# Residue replacements in a nanobody against cytochrome b-c1 complex subunit 7

Target, cytochrome b-c1 complex subunit 7 from Stramenopiles: MIGALAKLYQRQVGKSLRQLGLRYDDALVEVAEVNKAVSWLGKEEKVARQRRLVRASDLSFKRAYLPEDIQAIQEPMNFYLDDKVEEVRKLGDERNKLTKW

Starting nanobody, numbered sequentially along the chain: QVQLQESGGGLVQAGGSLRLSCAASGSISRIIMMGWYRQAPGKEREFVATIILGDITDYADSVKGRFTISRDNAKNTVYLQMNSLKPEDTAVYYCAVPIGLRHYRRGEAAYWGQGTQVTVSS

Modelled complex:
Amino acid sequence: MIGALAKLYQRQVGKSLRQLGLRYDDALVEVAEVNKAVSWLGKEEKVARQRRLVRASDLSFKRAYLPEDIQAIQEPMNFYLDDKVEEVRKLGDERNKLTKW
Amino acid sequence: QVQLQESGGGLVQAGGSLRLSCAASGSISRIIMMGWYRQAPGKEREFVATIILGDITDYADSVKGRFTISRDNAKNTVYLQMNSLKPEDTAVYYCAVPIGLRHYRRGEAAYWGQGTQVTVSS
């Protein structure tokens, strides 16, 4: 039952993400692990991420949404940071083990 | 670095209403979601409500229909309107910035406020 509730919440959030042109991982809070993972993105990916965030902020301020044809081509469920954040966490754990005295 | 300051707590009779506020400060331009949690004495902190992207909301079943979360993006402030309060709503209420969309129901947050006491007398 937890999986079904998670799926429902993802669909609801996916609609809002699409309306503002955001991806799921654009919503991650910029703590150290996330910032490091962002630094591993290619230049074009970083620029595109930044442009999505700026556009969403502007839309939110104006209380507006993207046009429907633009909403349709958004990729809200593109999890472009998940694996990188997990790898940053693993590297930090290994470093802590090696430097723990 | 984000700092969260709750306000609006207090003592209220059962059936009454309170409105909590949480002001976020610091330089974080990409706070997409904010939420409320509560902890009653001797209990674990539990999810109350979250607001995502200014218009998507999610609520714990125990408060659905009685509590309303809202957000003023211009002020980086989130509100919790609590109506039809019950003694079991008595708790310290915490504002938080959840880590991400998979984390808010589990109470996994990057930043926490210091809390505001809400006491509902019978």
């Amino acid at each position: 039952m937890i999986g079904a509730l998670a799926k429902l919440y993802q669909r609801q959030v996916g609609k809002s993400l699409r309306q503002l042109g955001l991806r799921y991982d654009d919503a991650l809070v910029e703590v150290a692990e996330v910032n490091k993972a962002v630094s591993w993105l290619g230049k074009e990916e970083k620029v595109a991420r930044q442009r999505r965030l700026v556009r969403a902020s502007d839309l939110s301020f104006k209380r507006a949404y993207l046009p429907e044809d633009i909403q349709a081509i958004q990729e809200p469920m593109n999890f472009y940071l998940d694996d990188k954040v997990e790898e940053v966490r693993k590297l930090g754990d290994e470093r802590n083990k090696l430097t723990k005295w | 670095q984000v700092q969260l300051q709750e306000s609006g707590g207090g003592l209220v009779q059962a059936g009454g209403s309170l409105r909590l506020s949480c002001a976020a400060s610091g330089s974080i331009s990409r706070i997409i979601m904010m939420g409320w949690y509560r902890q009653a004495p001797g209990k674990e902190r539990e999810f109350v409500a979250t607001i995502i992207l200014g218009d998507i909301t999610d609520y714990a079943d125990s408060v659905k229909g009685r509590f309303t979360i809202s957000r003023d993006n211009a002020k980086n402030t989130v509100y919790l309107q609590m109506n039809s309060l019950k003694p079991e709503d008595t708790a310290v209420y915490y504002c938080a910035v959840p880590i991400g969309l998979r984390h808010y129901r589990r109470g996994e947050a990057a930043y926490w406020g210091q809390g505001t006491q809400v006491t509902v007398s019978s």

All structures and binding effects described here were computed, and none was measured.

## D55R + R102L

Binder D55, in CDR2, only grazed target Y65, while R102, in CDR3, packed against target Y24 and F79 and formed a salt bridge with D82. The candidate was predicted to bind far more avidly than the starting nanobody and became the best design so far.

R55 hydrogen-bonded to target Y65 and the backbone of L59 and A64, and lay against S60, R63 and Y65. L102 kept both aromatic contacts without the salt bridge. Arginine's reach and multiple hydrogen-bond donors probably suited this helix end and adjoining loop.

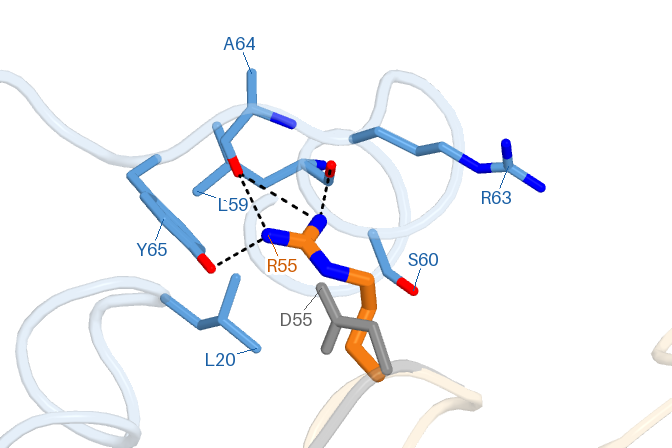
D55R near target L59, S60, R63, A64 and Y65, with the old binder overlaid on the new pose (old side chain gray, new orange, target blue). In every panel, a dashed line is a polar contact in that particular model; the text follows the consensus of the predictions, so the two can differ.

## I99L + L102R

Binder I99 shared a backbone hydrogen bond with target V29, and L102 rested on target Y24 and F79. The prediction showed essentially no change from the best design so far, which was retained.

L99 preserved the backbone bond, and R102 added salt bridges to target D25 and D82. Exposed salt bridges may barely repay the cost of displacing water. Since leucine at 102 proved dispensable, D55R probably explained the earlier gain.

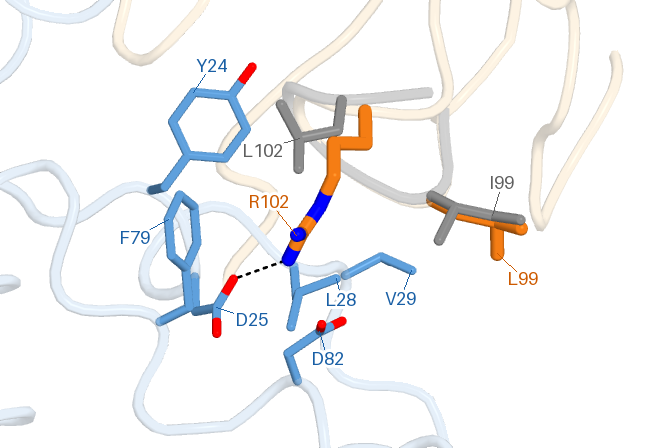
L102R and I99L with target Y24, D25, V29, F79 and D82.

## R30Y + I99W

Binder R30, in CDR1, formed a salt bridge with target E30, hydrogen-bonded to Q50 and touched target L53. I99 held the backbone bond to target V29. Predicted affinity fell sharply, and the pair was discarded.

No reliable binding arrangement emerged. Either the lost charge or tryptophan's bulk could have been responsible.

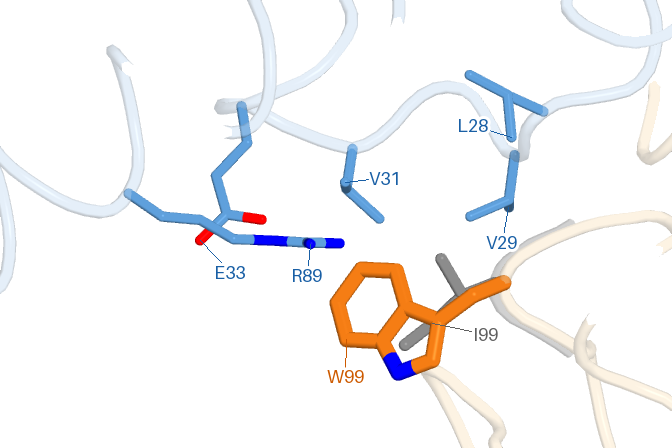
I99W near target L28, V29 and V31.

## I56V + L102V

Binder I56 lay against target S16 and L20, and L102 against target Y24 and F79. The result was a large predicted loss, so neither replacement was kept.

The complex could not be modelled with confidence. Both replacements removed a carbon, perhaps loosening two nonpolar contacts at once.

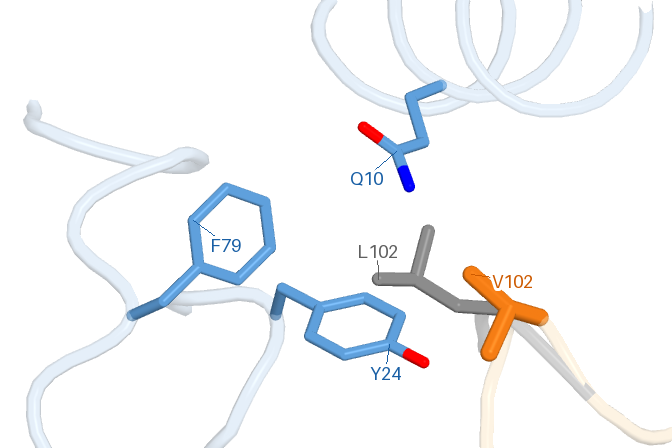
L102V near target Q10, Y24 and F79.

## D58T + L101N

Binder D58 brushed target Y9. L101 packed against target L17, Y24 and A27 and made a backbone hydrogen bond to Y9. This candidate was expected to bind less avidly than the best design so far and was set aside.

The nanobody sat differently, with T58 hydrogen-bonded to target S16 and N101 beside F79, bonded to D82. A polar amide may have been unsuited to the largely nonpolar site that leucine had occupied.

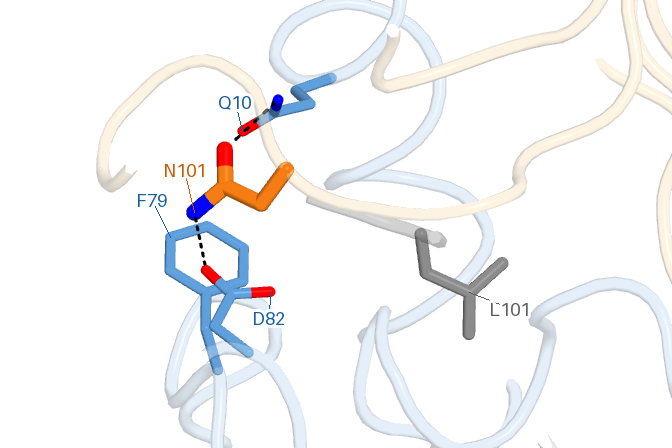
L101N near target Q10, F79 and D82, with the old binder overlaid on the new pose.

## I99L + L101A

Binder I99 paired with the backbone of target V29, while L101 contacted target Y9, L17, Y24 and A27. The modelled binding improved, making this the best design so far.

L99 kept the backbone bond, and A101 touched only target Y24. Elsewhere, binder M33 gained contact with target A27, R55 with L20, and I56 with L17. The smaller alanine may have let neighboring loops settle closer, although its effect was not isolated.

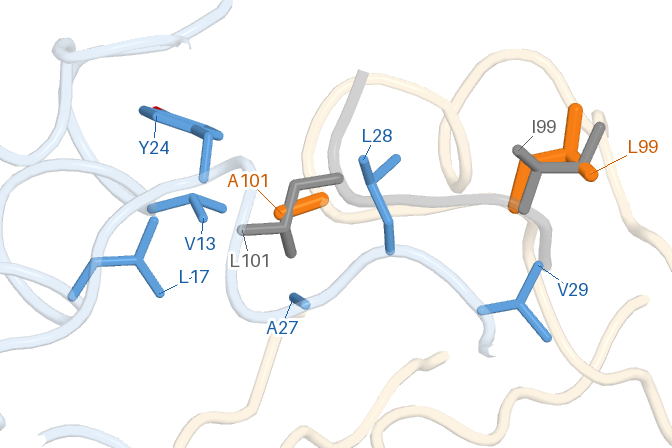
L101A and I99L with target L17, Y24, A27 and V29.

## L53F + R55K

Binder L53 touched target A56 and made a backbone hydrogen bond to S60. R55 bonded to target L59, A64 and Y65. Predicted affinity went down, and the candidate was dropped.

F53 spread across target L22, L53, A56 and S57. K55 retained some packing but none of arginine's hydrogen bonds, and binder M33 left target A27. The extra aromatic contact apparently did not offset these losses.

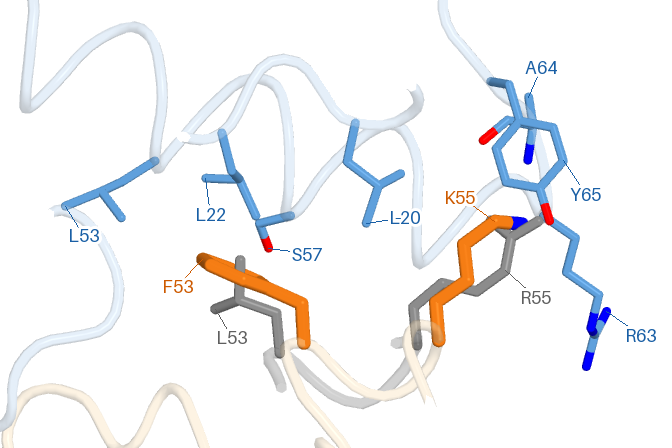
R55K and L53F with target L22, L53, S57, A64 and Y65.

## L102R + Y111F

Binder L102 packed against target Q10, Y24 and F79, and Y111 against target V31. The pair gave a predicted gain and was carried forward in the best design so far.

R102 kept the aromatic contacts and formed salt bridges with target D25 and D82. F111 stayed on target V31, and binder D58 reached target V13. Arginine plausibly suited aromatic rings bordered by acids, but its earlier return had brought no net gain, so Y111F or the changed background may have mattered.

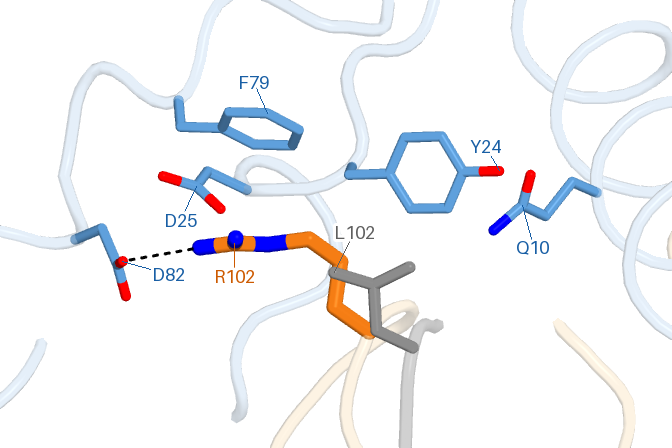
L102R with target Y24, D25, F79 and D82.

## L53Q + L99D

Binder L53 contacted target A56 and S60, and L99 made the backbone bond to target V29. The candidate was predicted to bind less avidly and was not adopted.

The nanobody shifted, leaving both new residues with only glancing contacts. The backbone bonds to target S60 and V29 disappeared, as did binder A110's contact with V29. Polar side chains probably fitted poorly at one or both sites.

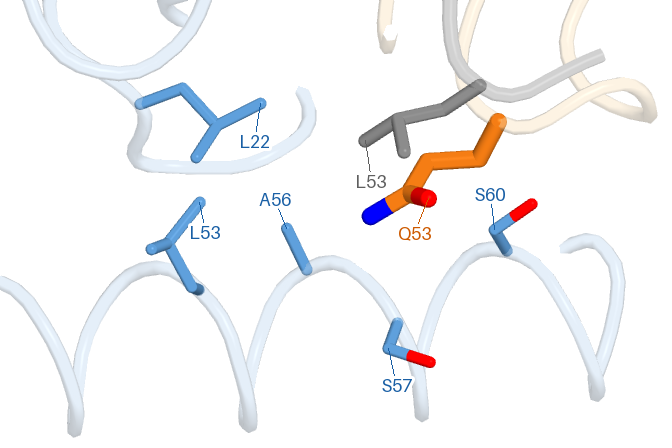
L53Q near target A56, S57 and S60.

## I56T + R102I

Binder I56 covered target S16, L17 and L20, while R102 engaged target Y24, F79, D25 and D82. The prediction was a large regression, leaving the best design so far unchanged.

T56 retained only target S16, and I102 only Y24. As with the two valines, shorter side chains branched near the backbone seemed unable to span these patches.

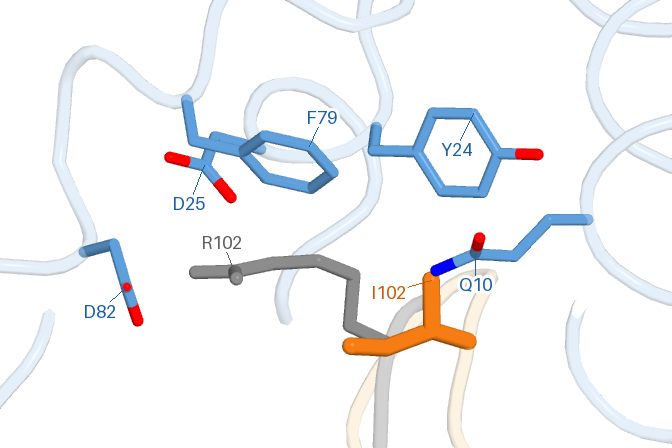
R102I near target Y24, D25, F79 and D82.

## D58I + P98F

Binder D58 rested on target V13, and P98 scarcely met target V29. Predicted affinity dropped steeply, and both replacements were rejected.

In a different binding arrangement, I58 met target S16 and L20, and F98 met Y9 and V13. Proline restricts the backbone and may have been shaping CDR3 despite its minimal contact.

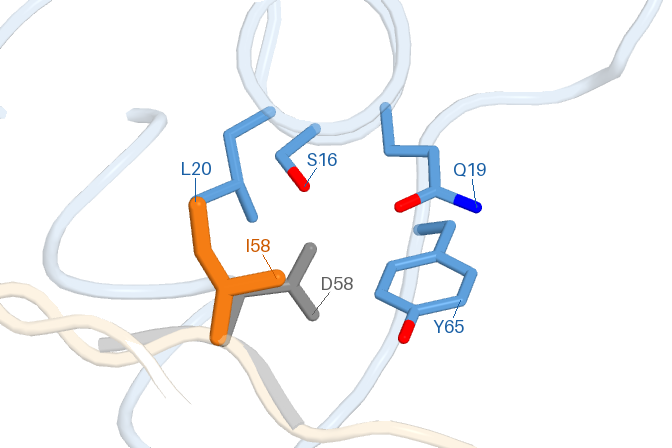
D58I near target S16, L20 and Y65, with the old binder overlaid on the new pose.

## S29L + R55P

Binder S29 hydrogen-bonded to target E30, and R55 to target L59, A64 and Y65. Predicted binding was about level with the best design so far, which stayed in place.

L29 made no lasting contact, P55 touched only target S60, and several contacts elsewhere vanished. The contacts did not explain the outcome, which showed that R55 was not indispensable in the predictions.

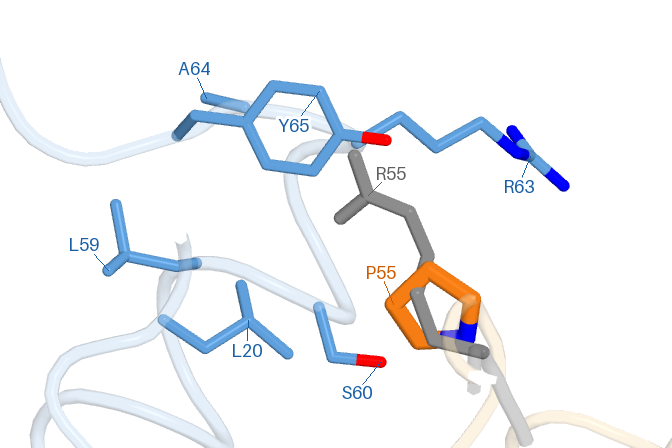
R55P near target L59, S60, A64 and Y65.

## R55V + A101L

Binder R55 bonded to target L59, A64 and Y65, while A101 touched target Y24. This candidate was expected to bind less avidly and was passed over.

V55 contacted only target S60. L101 covered target V13, L17, Y24 and A27, but binder M33 lost A27 and I56 lost L17. This reversal supported the idea that leucine held its neighbors away, although the missing arginine may also have contributed.

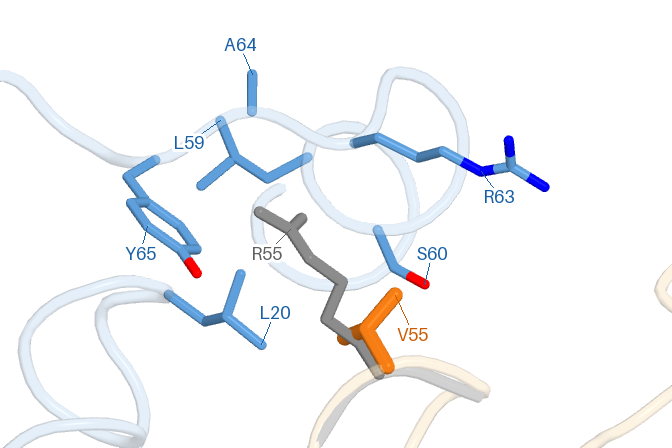
R55V near target L59, S60, A64 and Y65.

## I28F + L53S

Binder I28 lay against target E30, and binder L53 contacted target A56 and S60. Modelled binding regressed, so the pair was not kept.

F28 found no stable contact, and S53 kept the backbone bond to target S60 without the packing on A56. Binder R30 lost its salt bridge to target E30, suggesting that CDR1 had been disturbed.

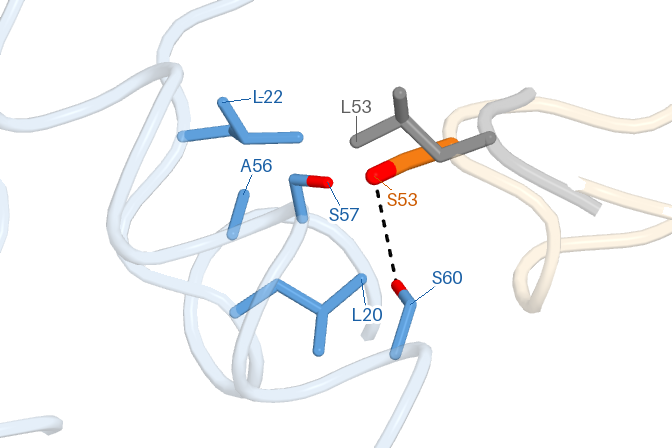
L53S near target A56, S57 and S60.

## I28L + M33F

Binder I28 packed against target E30, and M33 against target A27. Predicted affinity went down substantially, and the candidate was discarded.

L28 only skimmed target V29 and E30, while F33 remained on A27. Binder R30 lost its hydrogen bond to target Q50, and R55 its bond to L59. Changes in side-chain shape may have displaced these neighboring contacts.

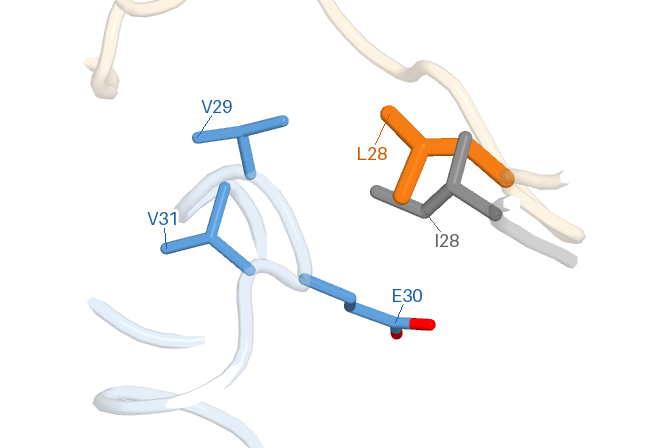
I28L near target V29, E30 and V31.

## G100I + Y104V

Binder G100 lightly touched target A27 and L28, as Y104 did target Y9 and V13. The outcome was a large predicted loss, and neither replacement was retained.

The nanobody shifted, placing I100 against target D82, V85 and E86 and V104 against Y24, while binder R30 lost its salt bridge to target E30. Glycine may have allowed a close approach or backbone shape that isoleucine could not.

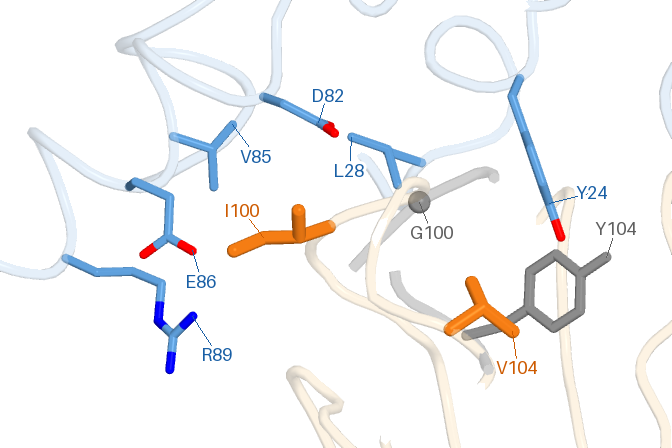
G100I and Y104V with target Y24, D82, V85 and E86, with the old binder overlaid on the new pose.

## The final design and the target's preferences

The best design overall came from the L102R + Y111F candidate: QVQLQESGGGLVQAGGSLRLSCAASGSISRIIMMGWYRQAPGKEREFVATIILGRITDYADSVKGRFTISRDNAKNTVYLQMNSLKPEDTAVYYCAVPLGARHYRRGEAAFWGQGTQVTVSS

It carried D55R + I99L + L101A + Y111F, with the original R102 restored. Its interface was modelled with confidence, and it was predicted to bind far better than the starting nanobody.

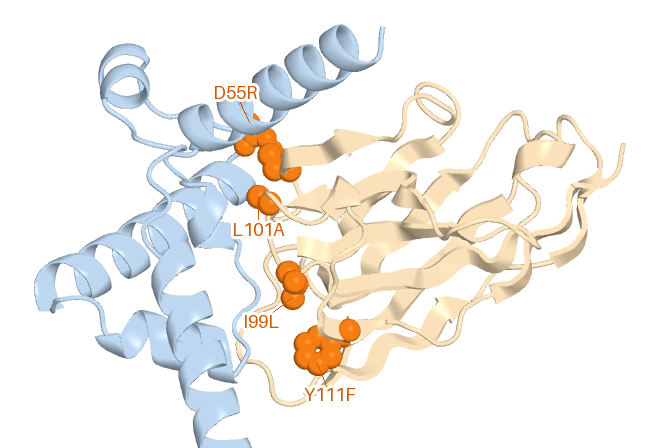
The whole final complex, with the target pale blue, the binder pale orange and side chains differing from the start as orange spheres.

The predictions favored long side chains at three binder positions: R30 beside target E30 and Q50, R55 at target L59, A64 and Y65, and R102 across target Y24 and F79, within reach of D25 and D82. Proline at 55 and leucine at 102 were tolerated in particular combinations.

Elsewhere they favored nonpolar residues of fitting size: binder L53 on target A56, I56 on L17 and L20, I28 on E30, M33 on A27, F111 on V31, and a small A101 on Y24. Leucine or isoleucine at binder position 99 preserved the backbone bond to target V29.

They disfavored candidates with polar residues at binder positions 53, 56, 99 or 101, valine or isoleucine at 102, new aromatic rings in CDR1, or bulky replacements for P98 and G100. Because replacements came in pairs, these individual preferences remained inferences. Added local contact was generally not favored when it cost contacts across the rest of the interface.